Designing a minibinder against a bacterial MoaD family protein

The target is a bacterial MoaD family protein: MPTVRIPTPLRKLTDGQSEVAVEGDDLRTVVGNLDAAHPGLGDRLLDENGQLRRFVNVFVRDEDVRFQDGLDTRVEERDTVSIVPAVAGGA

The starting binder is: SKEEKLQKKGYKKLRKLAKKYGLSYEDVLDVAWILGEKIEELEKKGKIIESVPIEISGVVFASPYAKIKKNIEKVAIEIAEIIKEFNQ

A model of the two together, with the target as the first chain:
Amino acid sequence: MPTVRIPTPLRKLTDGQSEVAVEGDDLRTVVGNLDAAHPGLGDRLLDENGQLRRFVNVFVRDEDVRFQDGLDTRVEERDTVSIVPAVAGGA
Amino acid sequence: SKEEKLQKKGYKKLRKLAKKYGLSYEDVLDVAWILGEKIEELEKKGKIIESVPIEISGVVFASPYAKIKKNIEKVAIEIAEIIKEFNQ
């Protein structure tokens, strides 16, 4: 299962866990399974249209998914999915 | 791409900021998250972003200069400027 790194401000939603494992072959499914396992995380990561919030960046294999396939970016079992703040305005 | 280069520059600035104030990079990322989320909330409500409330270690700032460690306060101000620069 891919490992998701949780930023400290969200860890009250993951029972203090800094990393959680969830299944998914792409980022959209990973976020959906993350929210199902830890209710509230989806709302903190996605806007009302189901897109990544502007202040949220996600890295898969050390590359921002905004420069890959976005929520359709492929995620592999050995991947680490890192959730971090955006410092350049998103698209 | 231009956008990718600006992003890398932004994260590099955050690393320099952490070193400047003797903080971990993760601490600086945490402050950036809190500020980014709050700014987005204020923008969606149509509020003017002249002062950003910051909560660090359970302390809520009524202004950017509220009562915390001085180095954390200065870091939060500089992070807010970085976020504003890349979101404008």
């Amino acid at each position: 299962m891919p490992t998701v790194r949780i930023p400290t401000p969200l860890r009250k939603l993951t029972d203090g866990q800094s990393e959680v494992a969830v299944e998914g072959d792409d980022l959209r499914t990973v976020v959906g399974n993350l929210d199902a396992a830890h209710p509230g995380l989806g709302d903190r990561l996605l806007d009302e249209n189901g897109q990544l919030r502007r202040f949220v960046n996600v890295f898969v294999r050390d590359e921002d998914v905004r420069f890959q396939d976005g929520l359709d970016t492929r995620v592999e079992e050995r991947d680490t999915v890192s959730i971090v703040p955006a410092v350049a305005g998103g698209a | 791409s231009k956008e990718e280069k600006l992003q890398k520059k932004g994260y590099k600035k955050l690393r320099k900021l952490a070193k400047k104030y003797g903080l971990s990079y993760e601490d600086v990322l945490d402050v950036a998250w809190i500020l980014g989320e709050k700014i987005e909330e204020l923008e969606k409500k149509g509020k003017i972003i002249e002062s950003v409330p910051i909560e660090i270690s359970g302390v809520v700032f009524a202004s950017p200069y509220a009562k915390i460690k001085k180095n954390i306060e200065k870091v939060a101000i500089e992070i807010a400027e970085i976020i504003k620069e890349f979101n404008q």

Every structure and binding outcome here comes from computation, and none has been measured in an experiment.

What happens when the binder's glutamate 4 changes to leucine and glutamate 40 to aspartate? Predicted binding stays about the same, and the starting design remains the running best. In helix 1, Leu4 still rests against target Phe67 and removes a negative charge near target Glu63. In helix 2, the shorter Asp40 keeps the salt bridge to target Arg53 but no longer packs against it. The effects may be small, or they may cancel.

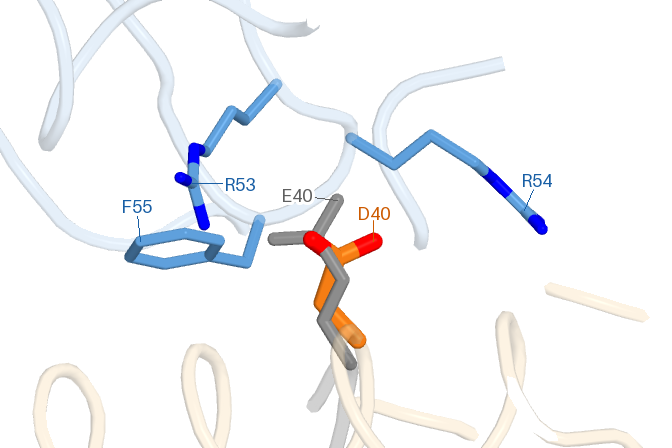
Glutamate 40 to aspartate, with the old side chain gray, the new one orange and target Arg53, Arg54 and Phe55 blue. These views use one predicted model apiece and draw its polar contacts as dashes; the description keeps to bonds found in a majority of the models.

How does the binder respond to changing glutamate 43 and lysine 44, both in helix 2, to arginine? Computed binding hardly moves, so neither change is kept. Arg43 turns a salt bridge with target Arg54 into a meeting of like charges, while position 44 stays positive beside target Arg53. That salt bridge seems dispensable, though new contact between binder Ala62 and target Phe55 may compensate.

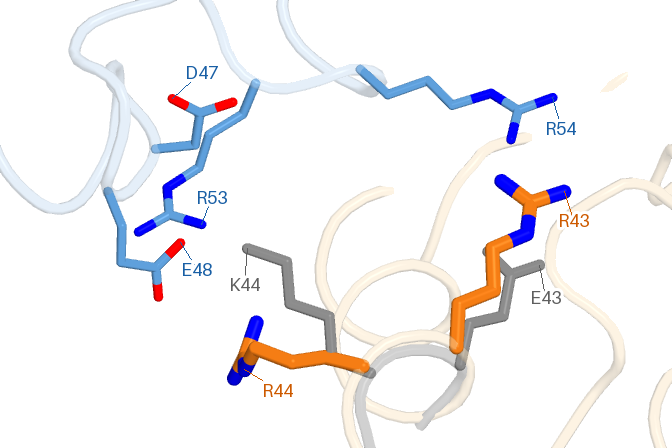
Glutamate 43 and lysine 44 to arginine, with target Glu48, Arg53 and Arg54.

What follows from changing lysine 2 and phenylalanine 86 to leucine? Predicted binding is stronger, and this mutant becomes the running best. Position 2 makes no lasting target contact either way. In helix 4, Leu86 settles against target Ala88, where phenylalanine had no stable partner, and binder Asn87 gains a hydrogen bond to the backbone of target Gly89. A closer fit to the target's tail is the likely reason, although neither change is tested alone.

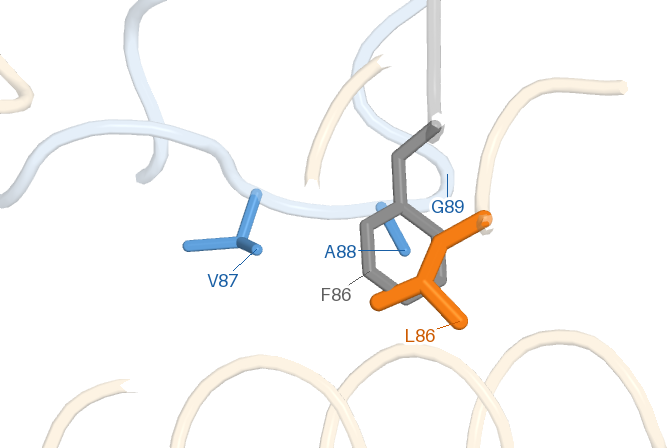
Phenylalanine 86 to leucine, with target Val87, Ala88 and Gly89.

What if glutamate 4, tyrosine 11 and glutamate 26 all change to aspartate, and isoleucine 82 to lysine? Computed binding goes down sharply, and the mutant cannot be placed reliably on the target. In the running best, Tyr11 of helix 1 lies against target Phe59 and Val87 and hydrogen bonds to target Asn57 and the Pro85 backbone. Aspartate probably cannot replace that long aromatic side chain. Shortening Glu26 may also strain its links to target Thr8 and Arg11.

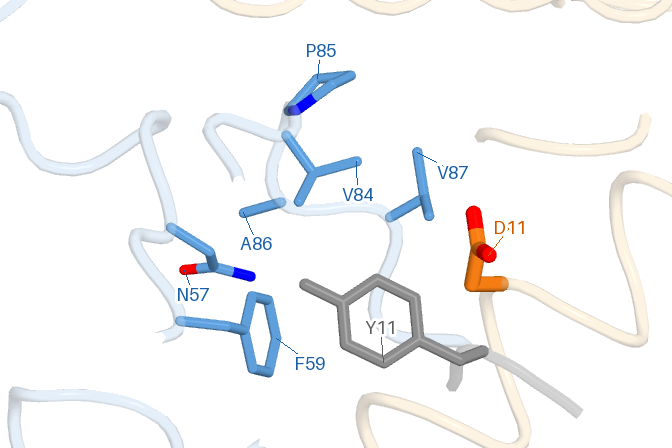
Tyrosine 11 to aspartate, with target Asn57, Phe59, Pro85 and Val87.

How does a mutant fare with glutamate 26 to methionine, aspartate 30 to glutamate, alanine 32 to tryptophan and leucine 86 to tyrosine? It is a far poorer predicted binder. Its modelled complex is too uncertain to read, leaving only the old contacts as clues. Methionine cannot form the salt bridge to target Arg11, a longer Glu30 may miss the hydrogen bond to target Thr8, and tryptophan adds bulk where alanine meets target Pro85.

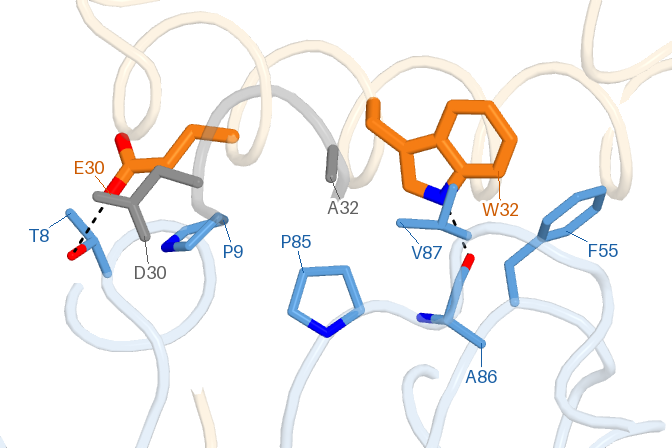
Alanine 32 to tryptophan and aspartate 30 to glutamate, with target Thr8, Pro9 and Pro85.

What comes of combining tyrosine 11 to methionine, alanine 32 to tryptophan, lysine 44 to glycine and leucine 86 to valine? The predicted effect is strongly negative. Met11 keeps contact with target Val87 but loses tyrosine's hydrogen bonds and its packing against target Phe59. Trp32 spreads from target Pro85 onto Ala86 and Val87, while binder Gln7 switches its hydrogen bond from target Asp64 to Asn57. This suggests that the binder has shifted into a less favorable fit.

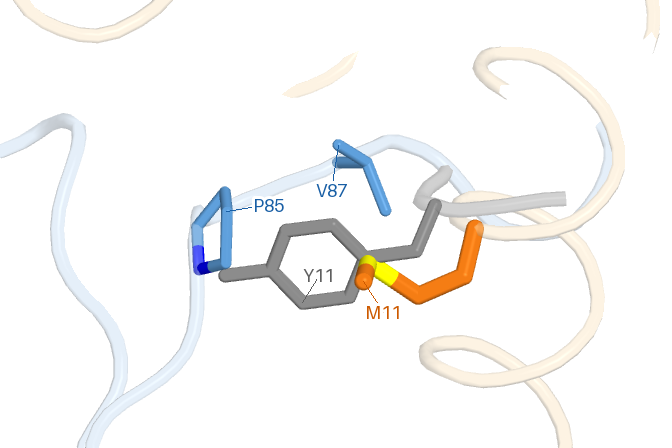
Tyrosine 11 to methionine, with target Pro85 and Val87 and the old binder overlaid on the new complex.

What is the effect of glutamate 3 to threonine, leucine 6 and glutamine 7 to phenylalanine, and tryptophan 33 to glutamine? These changes are expected to reduce affinity greatly, and no dependable complex emerges. Trp33 of helix 2 normally fills a hydrophobic patch that includes target Pro7, Pro9, Leu10, Val56, Ile83 and Pro85, which a smaller, polar glutamine would probably cover poorly. Phe7 also cannot make glutamine's hydrogen bond to target Asp64.

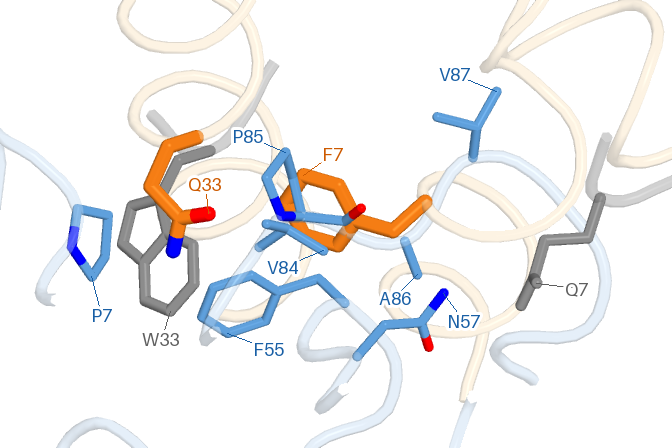
Tryptophan 33 to glutamine and glutamine 7 to phenylalanine, overlaid on the earlier complex, with target Pro7, Phe55, Asn57 and Pro85.

Where do alanine 32 to isoleucine, isoleucine 49 to aspartate, alanine 62 to threonine and isoleucine 83 to leucine lead? Predicted binding is much weaker. Ile32 still meets target Pro85, Leu83 makes fuller contact with target Val87, and positions 49 and 62 stay off the interface. Elsewhere, binder Glu40 and Leu86 lose their packing against target Arg53 and Ala88, respectively. Extra bulk at 32 may disturb the fit, but the contacts do not fully explain so large a drop.

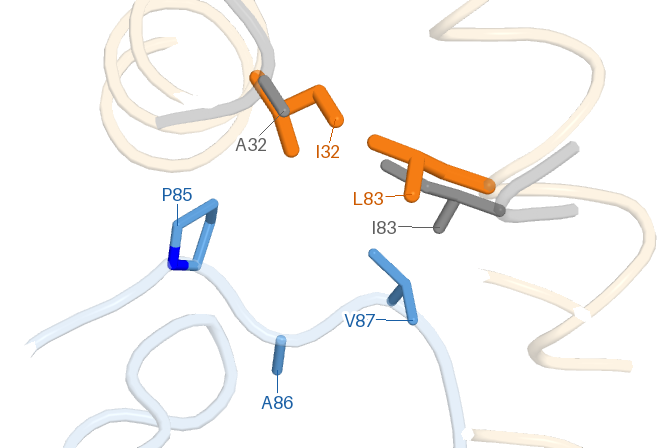
Alanine 32 to isoleucine and isoleucine 83 to leucine, with target Pro85, Ala86 and Val87.

What if glutamate 4 changes to arginine, lysine 5 to glutamate, isoleucine 48 to serine and isoleucine 77 to arginine? Computed binding goes up, and all four changes enter the running best. Arg4 replaces repulsion from target Glu63 with a salt bridge while still lying against target Phe67. The other three have no regular target contact, so this charge match is the likeliest cause. Packing also shifts, with binder Ile39 and Ile83 replacing Trp33 and Glu37 against target Phe55.

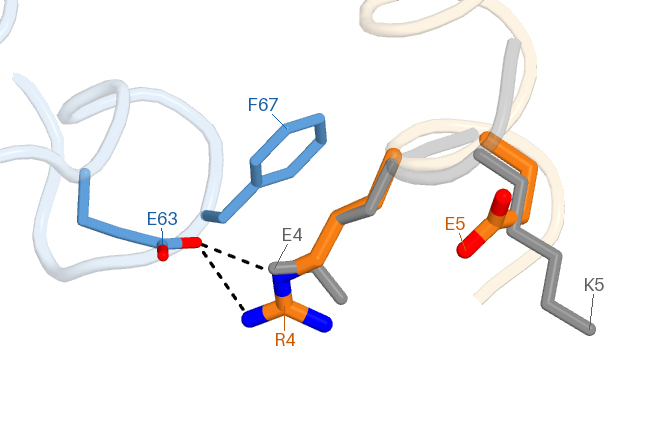
Glutamate 4 to arginine and lysine 5 to glutamate, with target Glu63 and Phe67.

How does a mutant with alanine 62 to asparagine and lysine 69 to arginine compare? The predicted effect is roughly neutral, and the running best stands. Position 62 in helix 3 and position 69 in a loop make no persistent target contact before or after, which fits the result.

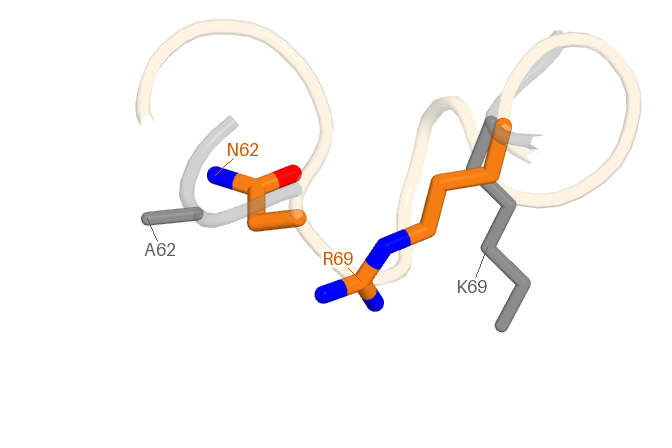
Alanine 62 to asparagine and lysine 69 to arginine, with no target residue near enough to draw.

What results from glutamate 3 to lysine, leucine 14 and alanine 32 to isoleucine, and proline 64 to alanine? This mutant is a poorer predicted binder. Lys3 and Ile32 keep their contacts with target Phe67 and Pro85, but Ile14 only grazes target Val87, which leucine rested against. Binder Glu26 also loses its hydrogen bond to target Thr8. Isoleucine branches close to the backbone, a shape that may suit these helical sites less well.

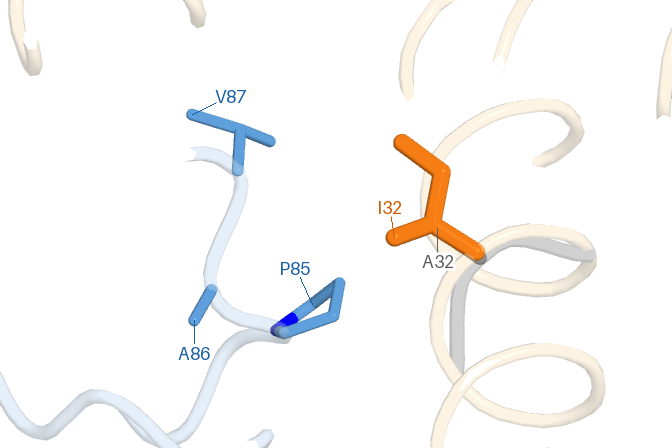
Alanine 32 to isoleucine, with target Pro85, Ala86 and Val87.

What happens with aspartate 30 to glutamate, alanine 32 to glycine, and tyrosine 65 and isoleucine 79 to leucine? Predicted binding is far weaker, and the binder's placement becomes uncertain. Glycine removes the methyl group that touches target Pro85 and tends to loosen helices. Glutamate may be too long for the spot where Asp30 meets target Thr8 and Pro9. Both mutants carrying Glu30 fare badly, though each also alters position 32.

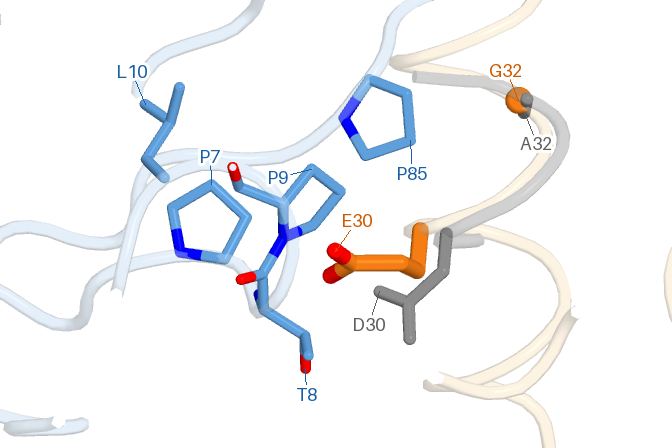
Aspartate 30 to glutamate and alanine 32 to glycine, overlaid on the earlier complex, with target Thr8, Pro9 and Pro85.

What do leucine 6 to threonine and asparagine 87 to leucine do together? Computed binding goes down. Asn87, in helix 4, hydrogen bonds to the target backbone at Val87 and Gly89, whereas leucine has no polar side-chain group and merely brushes target Arg54. Thr6 gains contact with target Gly89, but apparently too little to make up the difference.

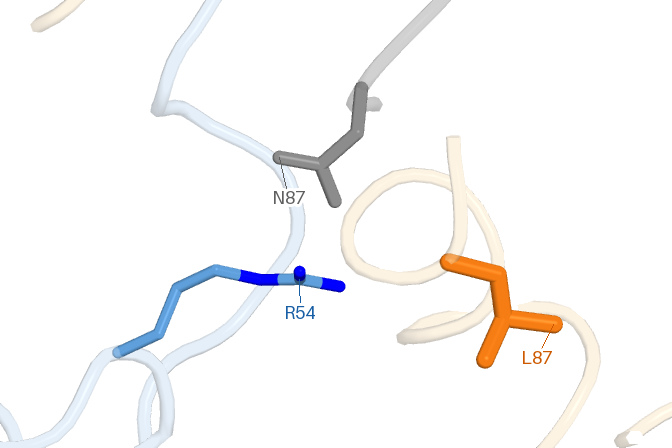
Asparagine 87 to leucine, with target Arg54 and the old binder overlaid on the new complex.

How does the binder respond to arginine 4 to glutamate, glutamate 5 to lysine, alanine 32 to leucine and leucine 42 to histidine? The predicted effect is negative and large. Restoring Glu4 removes the salt bridge to target Glu63. Leu32 reaches beyond target Pro85 to Val87, and binder Gln7 leaves target Asp64 and Phe67 for the backbone of the target's tail. As with tryptophan, a larger residue at 32 may be shifting how helix 1 sits.

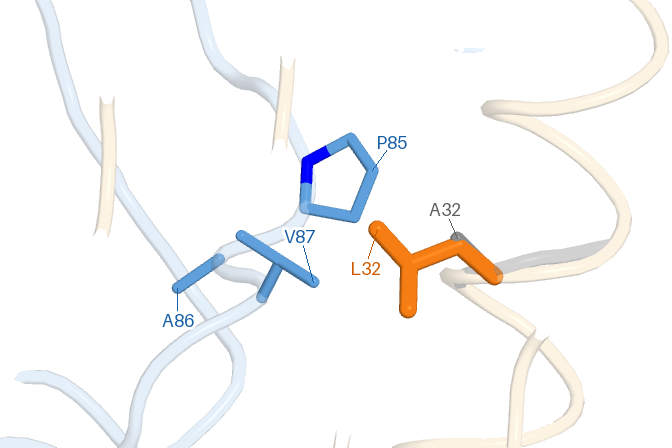
Alanine 32 to leucine, with target Pro85, Ala86 and Val87.

What about arginine 4 to valine with asparagine 87 to glutamine? The pair is expected to reduce affinity substantially. Val4 still touches target Phe67 but cannot pair with target Glu63. Gln87 keeps an amide yet loses the hydrogen bonds to the target's tail, suggesting that length matters as well as polarity. Polar contacts thus disappear at both ends of the binder chain, and their shares of the loss cannot be separated.

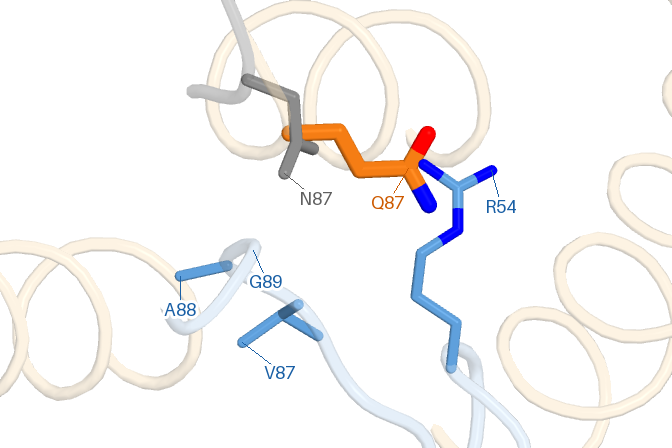
Asparagine 87 to glutamine, with target Arg54, Val87, Ala88 and Gly89.

What follows from arginine 4 to glutamine and tyrosine 11 to phenylalanine? Predicted binding is weaker. Gln4 offers target Glu63 a neutral hydrogen bond in place of the salt bridge. Phe11 keeps the ring against target Phe59 and also meets target Val87, but without a hydroxyl it loses the hydrogen bonds to target Asn57 and the Pro85 backbone. Either change could account for the decline.

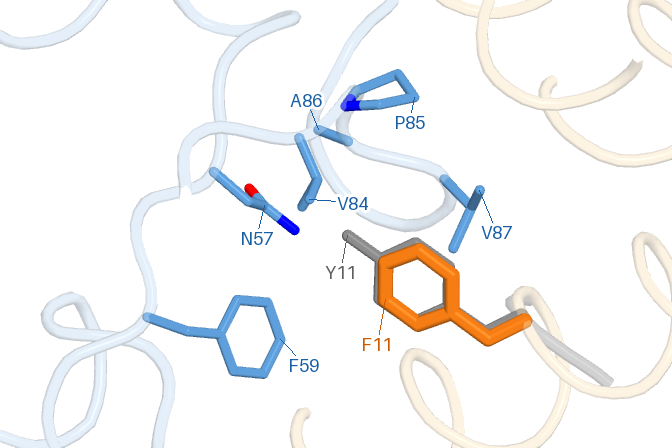
Tyrosine 11 to phenylalanine, with target Asn57, Phe59, Pro85 and Val87.

How does a mutant fare with tryptophan 33 to phenylalanine, leucine 35 and serine 57 to isoleucine, and asparagine 71 to histidine? It is a poorer predicted binder. Phe33 covers most of tryptophan's hydrophobic patch but no longer reaches target Ile83, and the other changed positions remain off the interface. The smaller ring probably fills the site less completely, though effects on the binder's own fold remain possible.

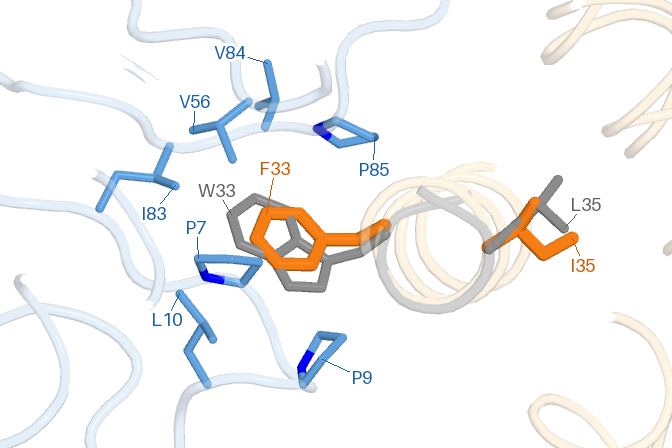
Tryptophan 33 to phenylalanine and leucine 35 to isoleucine, with target Pro7, Pro9, Leu10, Val56, Ile83 and Pro85.

The best design overall is a far better predicted binder than the start. It carries lysine 2 to leucine, glutamate 4 to arginine, lysine 5 to glutamate, isoleucine 48 to serine, isoleucine 77 to arginine and phenylalanine 86 to leucine.

Its sequence is: SLERELQKKGYKKLRKLAKKYGLSYEDVLDVAWILGEKIEELEKKGKSIESVPIEISGVVFASPYAKIKKNIEKVAREIAEIIKELNQ

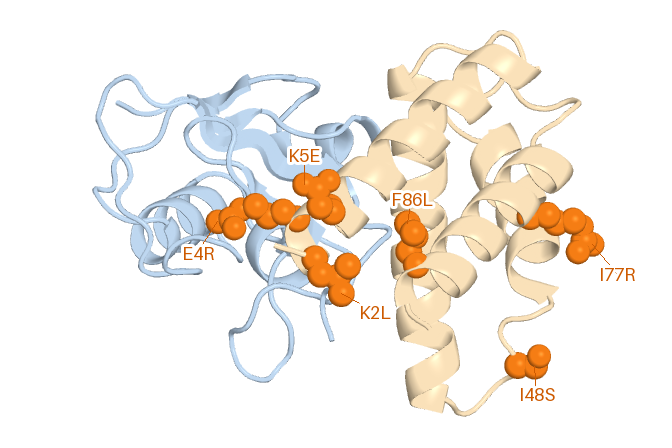
The final complex, with the target pale blue, the binder pale orange and side chains that differ from the start as orange spheres.

Since every mutant combines changes, the preferences at single positions are inferences. In binder helix 2, the predictions favor a large aromatic tryptophan at 33 for the target's hydrophobic patch and a small alanine at 32 against target Pro85. Acidic residues surround them: Asp30 meets target Thr8, while Glu26, Glu37 and Glu40 pair with target Arg11, Arg44 and Arg53, respectively.

In helix 1, the predictions favor a positive arginine at 4 facing target Glu63, a glutamine at 7 bonding to target Asp64, and a tyrosine at 11 that supplies both ring and hydroxyl. In helix 4, they favor leucine at 86 for packing against the target's tail and asparagine at 87 for bonding to its backbone. They tolerate aspartate at 40, arginine at 43, 44 and 69, and asparagine at 62. They weigh against enlarging or removing the side chain at 32, shrinking the one at 33, lengthening those at 30 and 87, and giving up the polar contacts at 4, 11 and 87.